Student: The target is Holliday junction resolvase from Nitrososphaerota, and the binder is an antibody Fv.
Target sequence: MSYKRGRRLEYEVRDLFASRGWLVVRAAGSKPVDLVCIKGGQAVLVECKYNDRPSHEELEKLSEVSRVSGAKVLLAVRPKYGRLRILDPWTREEYALL
Starting binder, heavy then light chain: VH: QVQLQQSDAELVKPGASVKISCKASGYLIAQYYTHWAKQKPEQGLEWIGYIFPYKGSIKYNEKFKGKATLTADKSSSTAYMQLNSLTSEDSAVYFCKRYGGYHWGQGTTLTVSS VL: DIQMTQSPASLSVSVGETVTITCRASENIEAYLAWYQQKQGKSPQLLVYAASRLADGVPSRFSGSGSGTQYSLKINSLQSEDFGSYYCQHHYADSRTFGGGTRLEIK

Predicted structure:
């Protein structure tokens, strides 16, 4: 995956969350995740994947991030020829950002 | 604080229909898939299907097509499962479940008896 | 749909023993598998997700392992509160098939 396309995806996801009233911070070096979204005292942590699936190691990292933070962790996926989807990382079920 | 509160136990006659509710609190039902499962007494769990209200997506386990109908009311944040043409084989505990976060309802016991 | 074959169907054991329960999937489910514990008259409770990750608050005597089509739940040094039923469930495809269950009884 191109670094450039991954970065564009992060901006797209940032703009999506911002359009829904979230404050969004892009994490330096993508640590602990790509985006930290804050609204009304709640945090949501978002990992972005362009045209790819998270590895077992990446899912393990996200599980630890979820455990330590107590925050909702989401996976933002964009396939090469498709629309952005926001997923639960472990079930892969779509989550509707309202 | 996520909770799935199901409707009370039902005692019904063969041939009737029943509608079991599953009210979501702590989140909006439209945001997640809601799944349903059946458990007959002293038997295992069977997956019935899901509904994702945001997109209107519904899928049934083939075994339950025609038996179960899944709906949701976004304004009341409640999912529903209707079971039709009831027989004694439909006597079971029925659960709703949100897979995101692995949350279960408390179960609804259905008894079909003449 | 993906079939899940869970074994054994039942098991009589004593407190302190080590128990292993297995699930075999009819095709590769890439570790998209959960394990649940169910006490009589209660809803199932999550023990393990993603095949090997303990749910929050679950004692470390529980562990999950496996990949591909073969998965296991292990309970070390079984405690009296561990008796009940256990189920695996996949969530790899667009279905959510359960294993047949394992009833764990005190000897």
């Amino acid at each position: 995956m191109s670094y450039k396309r991954g970065r564009r995806l992060e901006y797209e996801v940032r703009d999506l969350f911002a359009s829904r009233g979230w404050l969004v911070v892009r994490a330096a070096g993508s640590k602990p995740v790509d985006l930290v979204c804050i609204k009304g005292g709640q945090a949501v942590l978002v990992e972005c994947k362009y045209n790819d699936r998270p590895s077992h190691e990446e899912l393990e990292k996200l599980s630890e991030v979820s455990r330590v933070s107590g925050a909702k962790v989401l996976l933002a996926v964009r396939p090469k020829y498709g629309r952005l989807r926001i997923l639960d990382p472990w079930t892969r079920e779509e989550y509707a950002l309202l | 604080q996520v909770q799935l509160q199901q409707s009370d136990a039902e005692l019904v006659k063969p041939g009737a229909s029943v509608k079991i509710s599953c009210k979501a609190s702590g989140y909006l039902i439209a945001q997640y898939y809601t799944h349903w499962a059946k458990q007959k007494p002293e038997q295992g769990l069977e997956w019935i299907g899901y509904i994702f209200p945001y997109k209107g997506s519904i899928k049934y386990n083939e075994k339950f097509k025609g038996k179960a109908t899944l709906t949701a009311d976004k304004s009341s944040s409640t999912a529903y499962m209707q079971l039709n043409s009831l027989t004694s084989e439909d006597s079971a505990v029925y659960f709703c479940k949100r897979y995101g976060g692995y949350h279960w309802g408390q179960g609804t016991t259905l008894t079909v008896s003449s | 749909d993906i079939q899940m074959t869970q074994s054994p169907a039942s098991l009589s054991v004593s407190v302190g023993e080590t128990v292993t329960i297995t699930c075999r999937a009819s095709e590769n489910i890439e570790a998209y598998l959960a394990w649940y514990q169910q006490k009589q008259g209660k809803s199932p409770q999550l023990l393990v997700y993603a095949a090997s990750r303990l749910a929050d608050g679950v004692p470390s005597r529980f562990s999950g392992s496996g990949s591909g089509t073969q998965y296991s739940l292990k309970i070390n040094s079984l405690q009296s509160e561990d008796f009940g039923s256990y189920y695996c469930q996949h969530h790899y495809a667009d279905s959510r098939t359960f294993g047949g269950g394992t009833r764990l009884e005190i000897k």

Tutor: Structures and outcomes here all come from a structure prediction model; no assay has measured any of them. Numbers run sequentially along each chain, binder residues carry H: or L:, and target residues carry no prefix.

Student: The first mutant has phenylalanine in place of H:Tyr99 and asparagine in place of L:His91. In the template, H:Tyr99 lies against target Thr91, while L:His91 touches Thr91 and hydrogen-bonds to the backbone of Trp90. What happens?

Tutor: The pair is expected to enhance affinity, so this mutant becomes the template. H:Phe99 now reaches Glu93 as well as Thr91, and the L:Asn91 side chain hydrogen-bonds to the backbones of both Trp90 and Thr91. The extra polar contact probably helps, but the two mutations aren't separated.

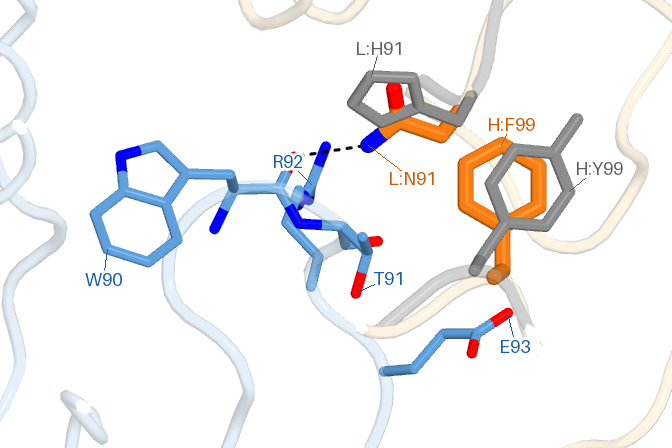
Phenylalanine for H:Tyr99 and asparagine for L:His91 near target Trp90, Thr91, Arg92 and Glu93; old side chains gray, new orange, target blue. Here and below, any dashes link polar atoms that lie close in one sampled model; the discussion ignores those that don't recur across predictions.

Student: Next, phenylalanine in place of H:Tyr33, which rests on Glu93 and Glu94, and glutamate in place of H:Gly100, which only grazes Asp88, Thr91 and Glu93.

Tutor: Affinity is expected to fall sharply, so the template stays. H:Phe33 keeps both contacts. H:Glu100 gains a salt bridge with Lys72 but also sits near Asp88, and that like-charge repulsion may cancel the gain. Which mutation does the harm is unresolved.

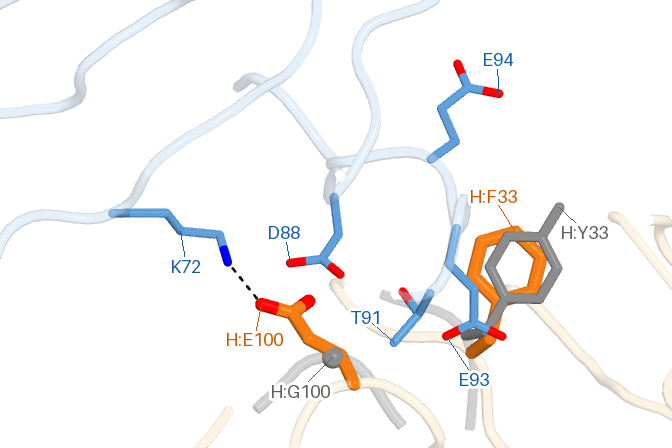
Glutamate for H:Gly100 and phenylalanine for H:Tyr33, with target Lys72, Asp88, Thr91, Glu93 and Glu94.

Student: Now four tyrosines go: leucine in place of H:Tyr54 and of H:Tyr102, methionine in place of L:Tyr32, alanine in place of L:Tyr92. H:Tyr54 covers Ala96 and Leu98, H:Tyr102 meets Thr91, L:Tyr32 touches Leu59, Trp90 and Arg92, and L:Tyr92 lies on Arg92, with a hydrogen bond from its own backbone.

Tutor: This mutant is expected to reduce affinity severely, and the template is kept. The model can't settle on a way for it to bind, so there are no new contacts to read. Losing four aromatic side chains at once is a likely cause, though no single one can be blamed.

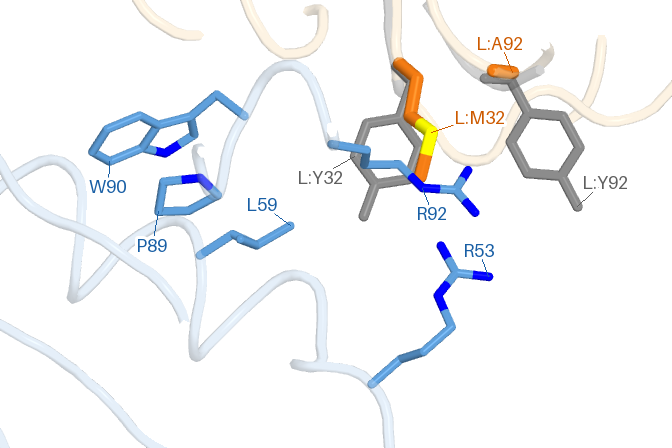
Methionine for L:Tyr32 and alanine for L:Tyr92, laid onto the earlier design's pose, near target Arg53, Leu59, Pro89, Trp90 and Arg92.

Student: What about isoleucine in place of H:Leu28, tryptophan in place of H:Tyr33, tyrosine in place of H:Phe52 and isoleucine in place of L:Tyr92? Their old partners are Leu98 for H:Leu28, Glu93 and Glu94 for H:Tyr33, Glu94 and Ala96 for H:Phe52, and Arg92 for L:Tyr92.

Tutor: A large loss of affinity is expected; the template doesn't change. Yet the three heavy-chain replacements keep their partners. L:Ile92 keeps its backbone hydrogen bond to Arg92 but now rests on Arg53 instead. These contacts don't explain so large a drop.

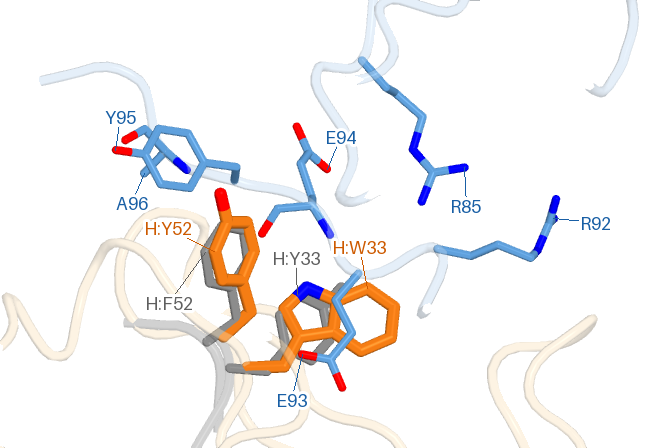
Tyrosine for H:Phe52 and tryptophan for H:Tyr33, with target Arg85, Arg92, Glu93, Glu94, Tyr95 and Ala96.

Student: Tryptophan in place of H:Tyr33 returns, with lysine in place of L:Arg96. That arginine forms a salt bridge with Glu93 and hydrogen-bonds to the backbone of Thr91.

Tutor: Again affinity is expected to drop a long way, leaving the template as it was. No reliable placement emerges, so the contacts can't say why. Tryptophan's extra bulk at H:33 is a possible culprit, but lysine at L:96 came with it.

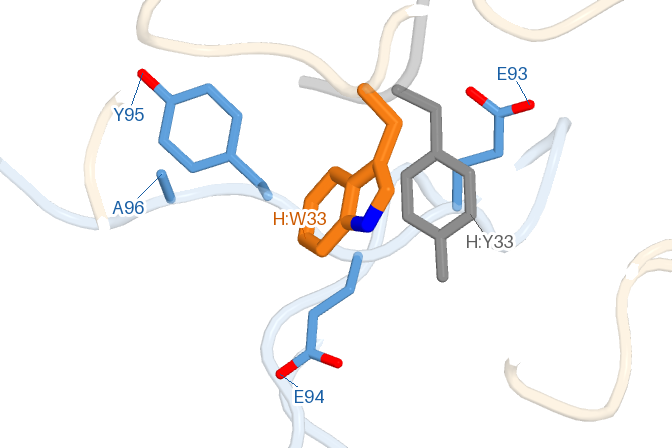
Tryptophan for H:Tyr33, with target Glu93, Glu94, Tyr95 and Ala96.

Student: Phenylalanine in place of H:Tyr33 is now paired with isoleucine in place of L:Arg53. The arginine bridges Glu60 and Glu64, touches Ser63 and hydrogen-bonds to its backbone, but sits near Arg67.

Tutor: The mutant is expected to reduce affinity greatly, so it isn't carried forward. L:Ile53 still touches Glu60 and Ser63, but the whole pose shifts: H:Lys55 leaves Glu94 and H:Tyr102 leaves Thr91. Removing the polar hydroxyl at H:33 may matter beside two glutamates, but this mutant can't isolate it.

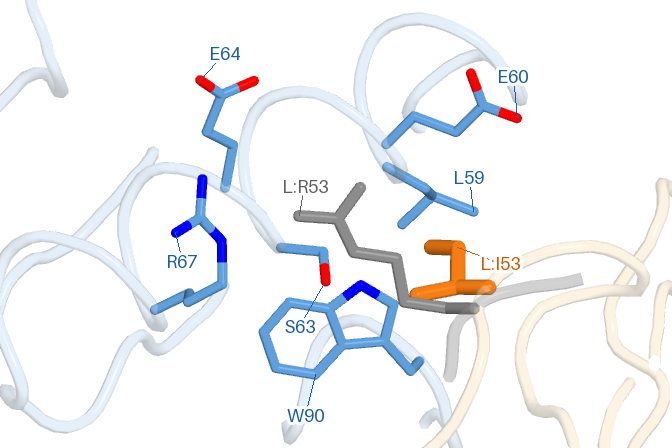
Isoleucine for L:Arg53, with target Leu59, Glu60, Ser63, Glu64, Arg67 and Trp90.

Student: Next come leucine in place of H:Ala30, lysine in place of H:Ser57, alanine in place of H:Phe99 and methionine in place of H:Gly100. H:Ala30 skims Ala96 and Leu98, H:Ser57 has no steady contact, H:Phe99 covers Thr91 and Glu93, and H:Gly100 contributes little.

Tutor: Together they are expected to enhance affinity, and this mutant becomes the new template. H:Leu30 lies against Leu98, and H:Met100 reaches Lys72, Asp88 and Tyr95. H:Lys57 finds no steady partner, and H:Ala99 makes only slight contact. L:Asn91 loses its hydrogen bonds to the target backbone. Added nonpolar surface at H:30 and H:100 probably outweighs those losses, though the four mutations share the credit.

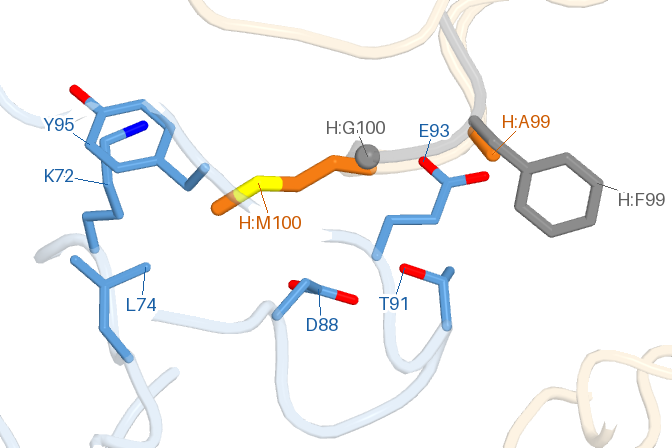
Methionine for H:Gly100 and alanine for H:Phe99, with target Lys72, Leu74, Asp88, Thr91, Glu93 and Tyr95.

Student: On this template, consider threonine in place of H:Tyr33, asparagine in place of H:Lys55 and of L:Arg53, and phenylalanine in place of L:Asn91. H:Tyr33 still covers Glu93 and Glu94, H:Lys55 bridges Glu94, L:Arg53 bridges Glu64 and touches Ser63, and L:Asn91 touches Thr91.

Tutor: Affinity is expected to stay about level, so the template remains. H:Thr33 and H:Asn55 make only marginal contact. L:Asn53 hydrogen-bonds to Ser63, and L:Phe91 keeps Thr91. New contacts from L:Ala50 to His56 and Trp90 may offset the lost charge pairs.

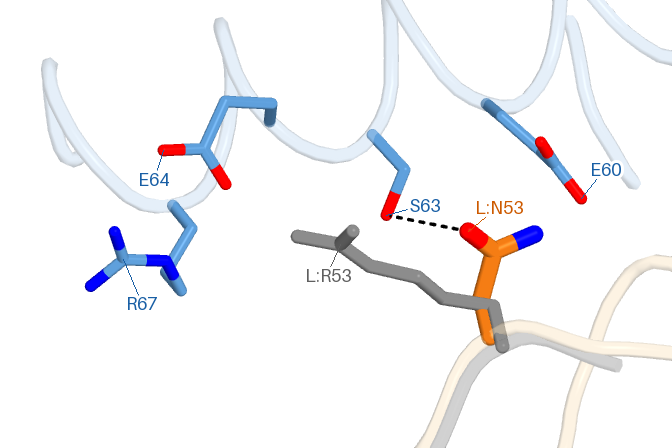
Asparagine for L:Arg53, with target Glu60, Ser63, Glu64 and Arg67.

Student: Histidine in place of H:Tyr32, then, plus proline in place of L:Asp56. The tyrosine rests on Tyr95 and hydrogen-bonds to Lys72; the aspartate comes only marginally near Arg67.

Tutor: Essentially no change in affinity is expected, and the template holds. H:His32 stays on Tyr95 without the bond to Lys72, while L:Pro56 has no steady contact. An aromatic ring against Tyr95 is probably what this position needs most.

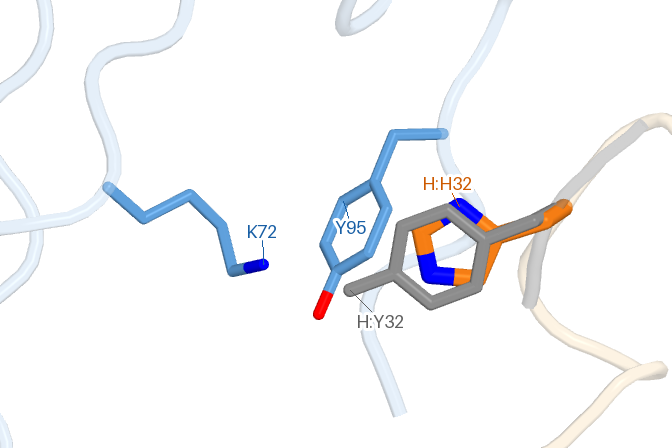
Histidine for H:Tyr32, with target Lys72 and Tyr95.

Student: Suppose H:Tyr32 becomes phenylalanine instead, with isoleucine in place of L:Arg96, which still bridges Glu93 and hydrogen-bonds to the backbone of Thr91.

Tutor: That combination is expected to reduce affinity heavily; the template stands. H:Phe32 keeps Tyr95, but L:Ile96 has no steady contact at all. Since histidine at H:32 also lost the Lys72 bond without a predicted cost, suspicion falls on the missing positive charge opposite Glu93.

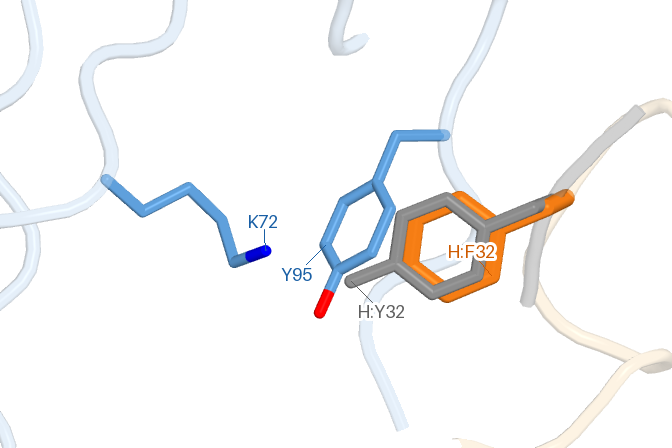
Phenylalanine for H:Tyr32, with target Lys72 and Tyr95.

Student: Glutamine in place of H:Leu30, isoleucine in place of H:Lys55, asparagine in place of L:Tyr32 and aspartate in place of L:Ser52? The old partners are Leu98, Glu94, Leu59 with Arg92, and, through a hydrogen bond, Glu60.

Tutor: Much weaker affinity is expected, and the template is unchanged. The model finds no dependable pose. An acid at L:52 might repel Glu60, but any of the four mutations could contribute.

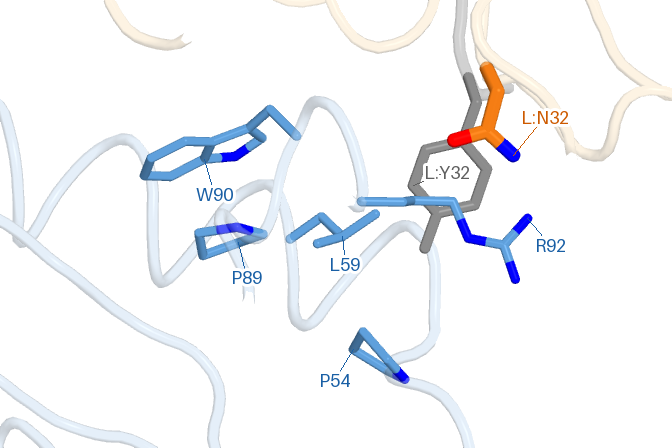
Asparagine for L:Tyr32, laid onto the earlier design's pose, near target Pro54, Leu59, Pro89, Trp90 and Arg92.

Student: Phenylalanine in place of H:Tyr54, which covers Ala96 and Leu98, comes with serine in place of H:Ala99, which grazes Thr91 and Glu93.

Tutor: Predicted affinity is roughly unchanged, so the template stays put. H:Phe54 keeps both partners, and H:Ser99 rests on Glu93. H:Lys57 gains a salt bridge with Glu94 while L:Arg96 loses its own with Glu93. Keeping a ring on the nonpolar patch probably explains the tolerance at H:54.

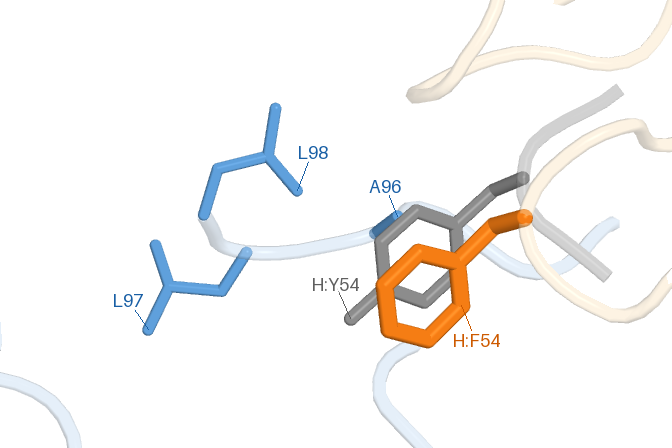
Phenylalanine for H:Tyr54, with target Ala96, Leu97 and Leu98.

Student: Tyrosine in place of H:Lys55, which bridges Glu94, and arginine in place of L:Ser52, which hydrogen-bonds to Glu60?

Tutor: No real shift in affinity is expected, and the template is retained. H:Tyr55 touches Glu94 and Arg83, with a hydrogen bond to Arg83; L:Arg52 moves to His56. New contacts probably make up for the lost ones.

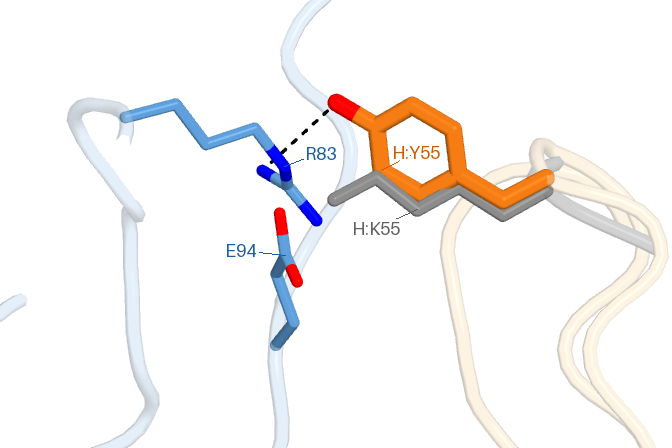
Tyrosine for H:Lys55, with target Arg83 and Glu94.

Student: Now leucine in place of H:Phe52, which covers Glu94 and Ala96, and aspartate in place of H:Tyr54, which covers Ala96 and Leu98.

Tutor: Expect a steep fall in affinity, with the template kept. H:Leu52 loses Ala96 and H:Asp54 loses Leu98, despite a new salt bridge from H:Lys57 to Glu94. A charged side chain suits this nonpolar patch poorly, which may explain much of the loss, though leucine at H:52 came with it.

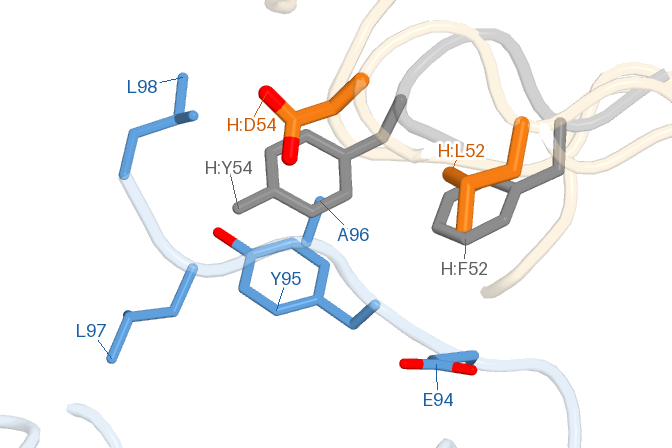
Leucine for H:Phe52 and aspartate for H:Tyr54, with target Glu94, Tyr95, Ala96, Leu97 and Leu98.

Student: Tyrosine in place of H:Lys55 again, with isoleucine in place of L:Arg53, aspartate in place of L:Asn91 and phenylalanine in place of L:Tyr92. Here L:Arg53 bridges Glu64, L:Asn91 touches Thr91, and L:Tyr92 lies on Arg92 and hydrogen-bonds to Arg53.

Tutor: Affinity is expected to hold steady, and so does the template. H:Tyr55 hydrogen-bonds to Arg83, L:Ile53 touches Glu60 and Ser63, and L:Asp91 keeps Thr91. L:Phe92 loses the bond to Arg53 but stays on Arg92, so the ring there probably matters more than the hydroxyl.

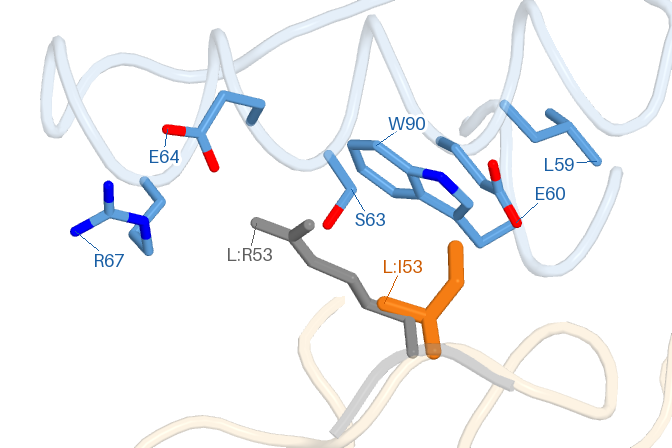
Isoleucine for L:Arg53, with target Leu59, Glu60, Ser63, Glu64, Arg67 and Trp90.

Student: Then lysine in place of H:Tyr33, tryptophan in place of L:Tyr32, tyrosine in place of L:Ser52 and glutamine in place of L:Tyr92. The old contacts are Glu93 and Glu94, Leu59 and Arg92, Glu60, and Arg92 with Arg53.

Tutor: This mutant is expected to reduce affinity markedly, far below the template, which stays. L:Trp32 keeps its partners and L:Tyr52 switches to His56, but H:Lys33 has little contact. L:Gln92 hydrogen-bonds to Arg92 without resting on it; the missing ring may be part of the cause.

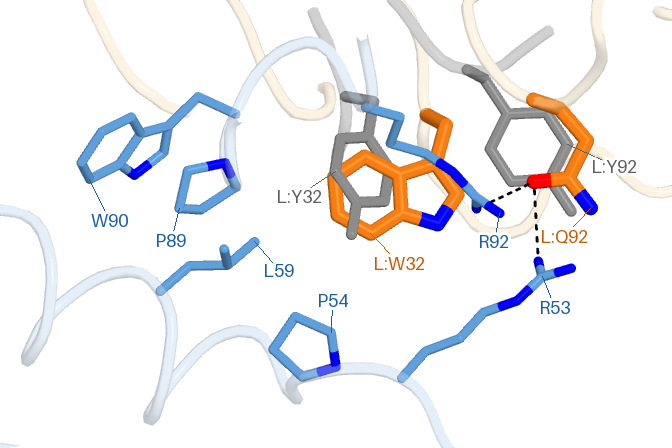
Tryptophan for L:Tyr32 and glutamine for L:Tyr92, with target Arg53, Pro54, Leu59, Pro89, Trp90 and Arg92.

Student: And tyrosine in place of H:Ala99, which grazes Thr91 and Glu93, with aspartate in place of L:Asn91, which touches Thr91?

Tutor: The pair is expected to reduce affinity, though less drastically, and the template is kept. H:Tyr99 gains firm contact with Thr91 and Glu93, and L:Asp91 keeps Thr91. Only the L:Tyr92 bond to Arg53 disappears, so the contacts don't really explain the loss.

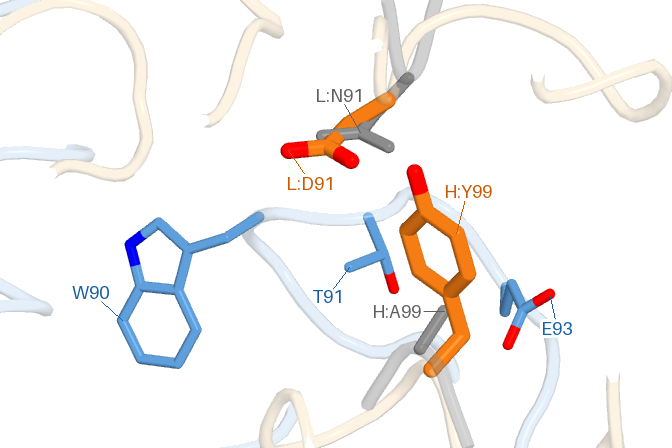
Aspartate for L:Asn91 and tyrosine for H:Ala99, with target Trp90, Thr91 and Glu93.

Student: Which design ends up best overall?

Tutor: The template with H:Leu30, H:Lys57, H:Ala99, H:Met100 and L:Asn91 does. It is expected to bind much more strongly than the starting design.
Final binder, heavy then light chain: VH: QVQLQQSDAELVKPGASVKISCKASGYLILQYYTHWAKQKPEQGLEWIGYIFPYKGKIKYNEKFKGKATLTADKSSSTAYMQLNSLTSEDSAVYFCKRAMGYHWGQGTTLTVSS VL: DIQMTQSPASLSVSVGETVTITCRASENIEAYLAWYQQKQGKSPQLLVYAASRLADGVPSRFSGSGSGTQYSLKINSLQSEDFGSYYCQHNYADSRTFGGGTRLEIK

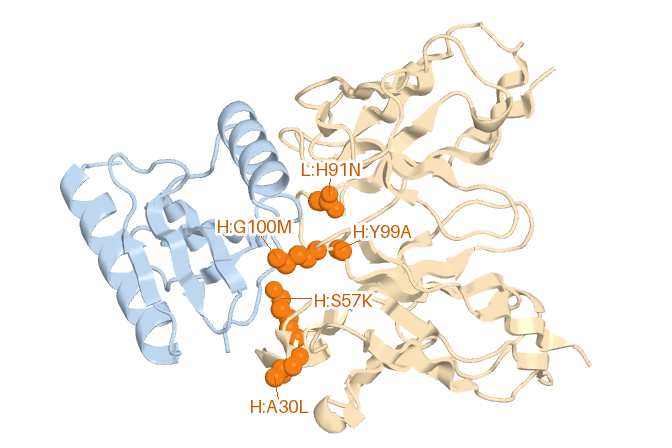
The whole final complex, target pale blue and binder pale orange, with side chains that differ from the start as orange spheres.

Student: So what does this target want from a binder?

Tutor: The predictions favor nonpolar and aromatic side chains over the target's Tyr95 to Leu98 stretch: leucine at H:30, an aromatic at H:32, phenylalanine at H:52, and tyrosine or phenylalanine at H:54. Methionine at H:100 looks useful against Lys72, Asp88 and Tyr95, with a small residue beside it at H:99, though those mutations were never tested alone. On the light chain, an aromatic at L:92 suits Arg92, and tyrosine at L:32 covers Leu59 and Arg92.

Charge matters around the acidic residues. Arginine at L:96 faces Glu93, and both mutants that replace it fare badly, always with a second mutation present. One tolerated mutant loses that salt bridge while keeping the arginine, so its exact role is uncertain. H:55 and L:53 are more forgiving, as is L:91.

The predictions advise against an acid at H:54 and, more tentatively, at H:100 near Asp88 or at L:52 near Glu60. H:Tyr33 is best left alone: phenylalanine, tryptophan and lysine appear only in poor mutants, while threonine is tolerated in one. None of those changes was isolated, so that remains a caution, not a rule.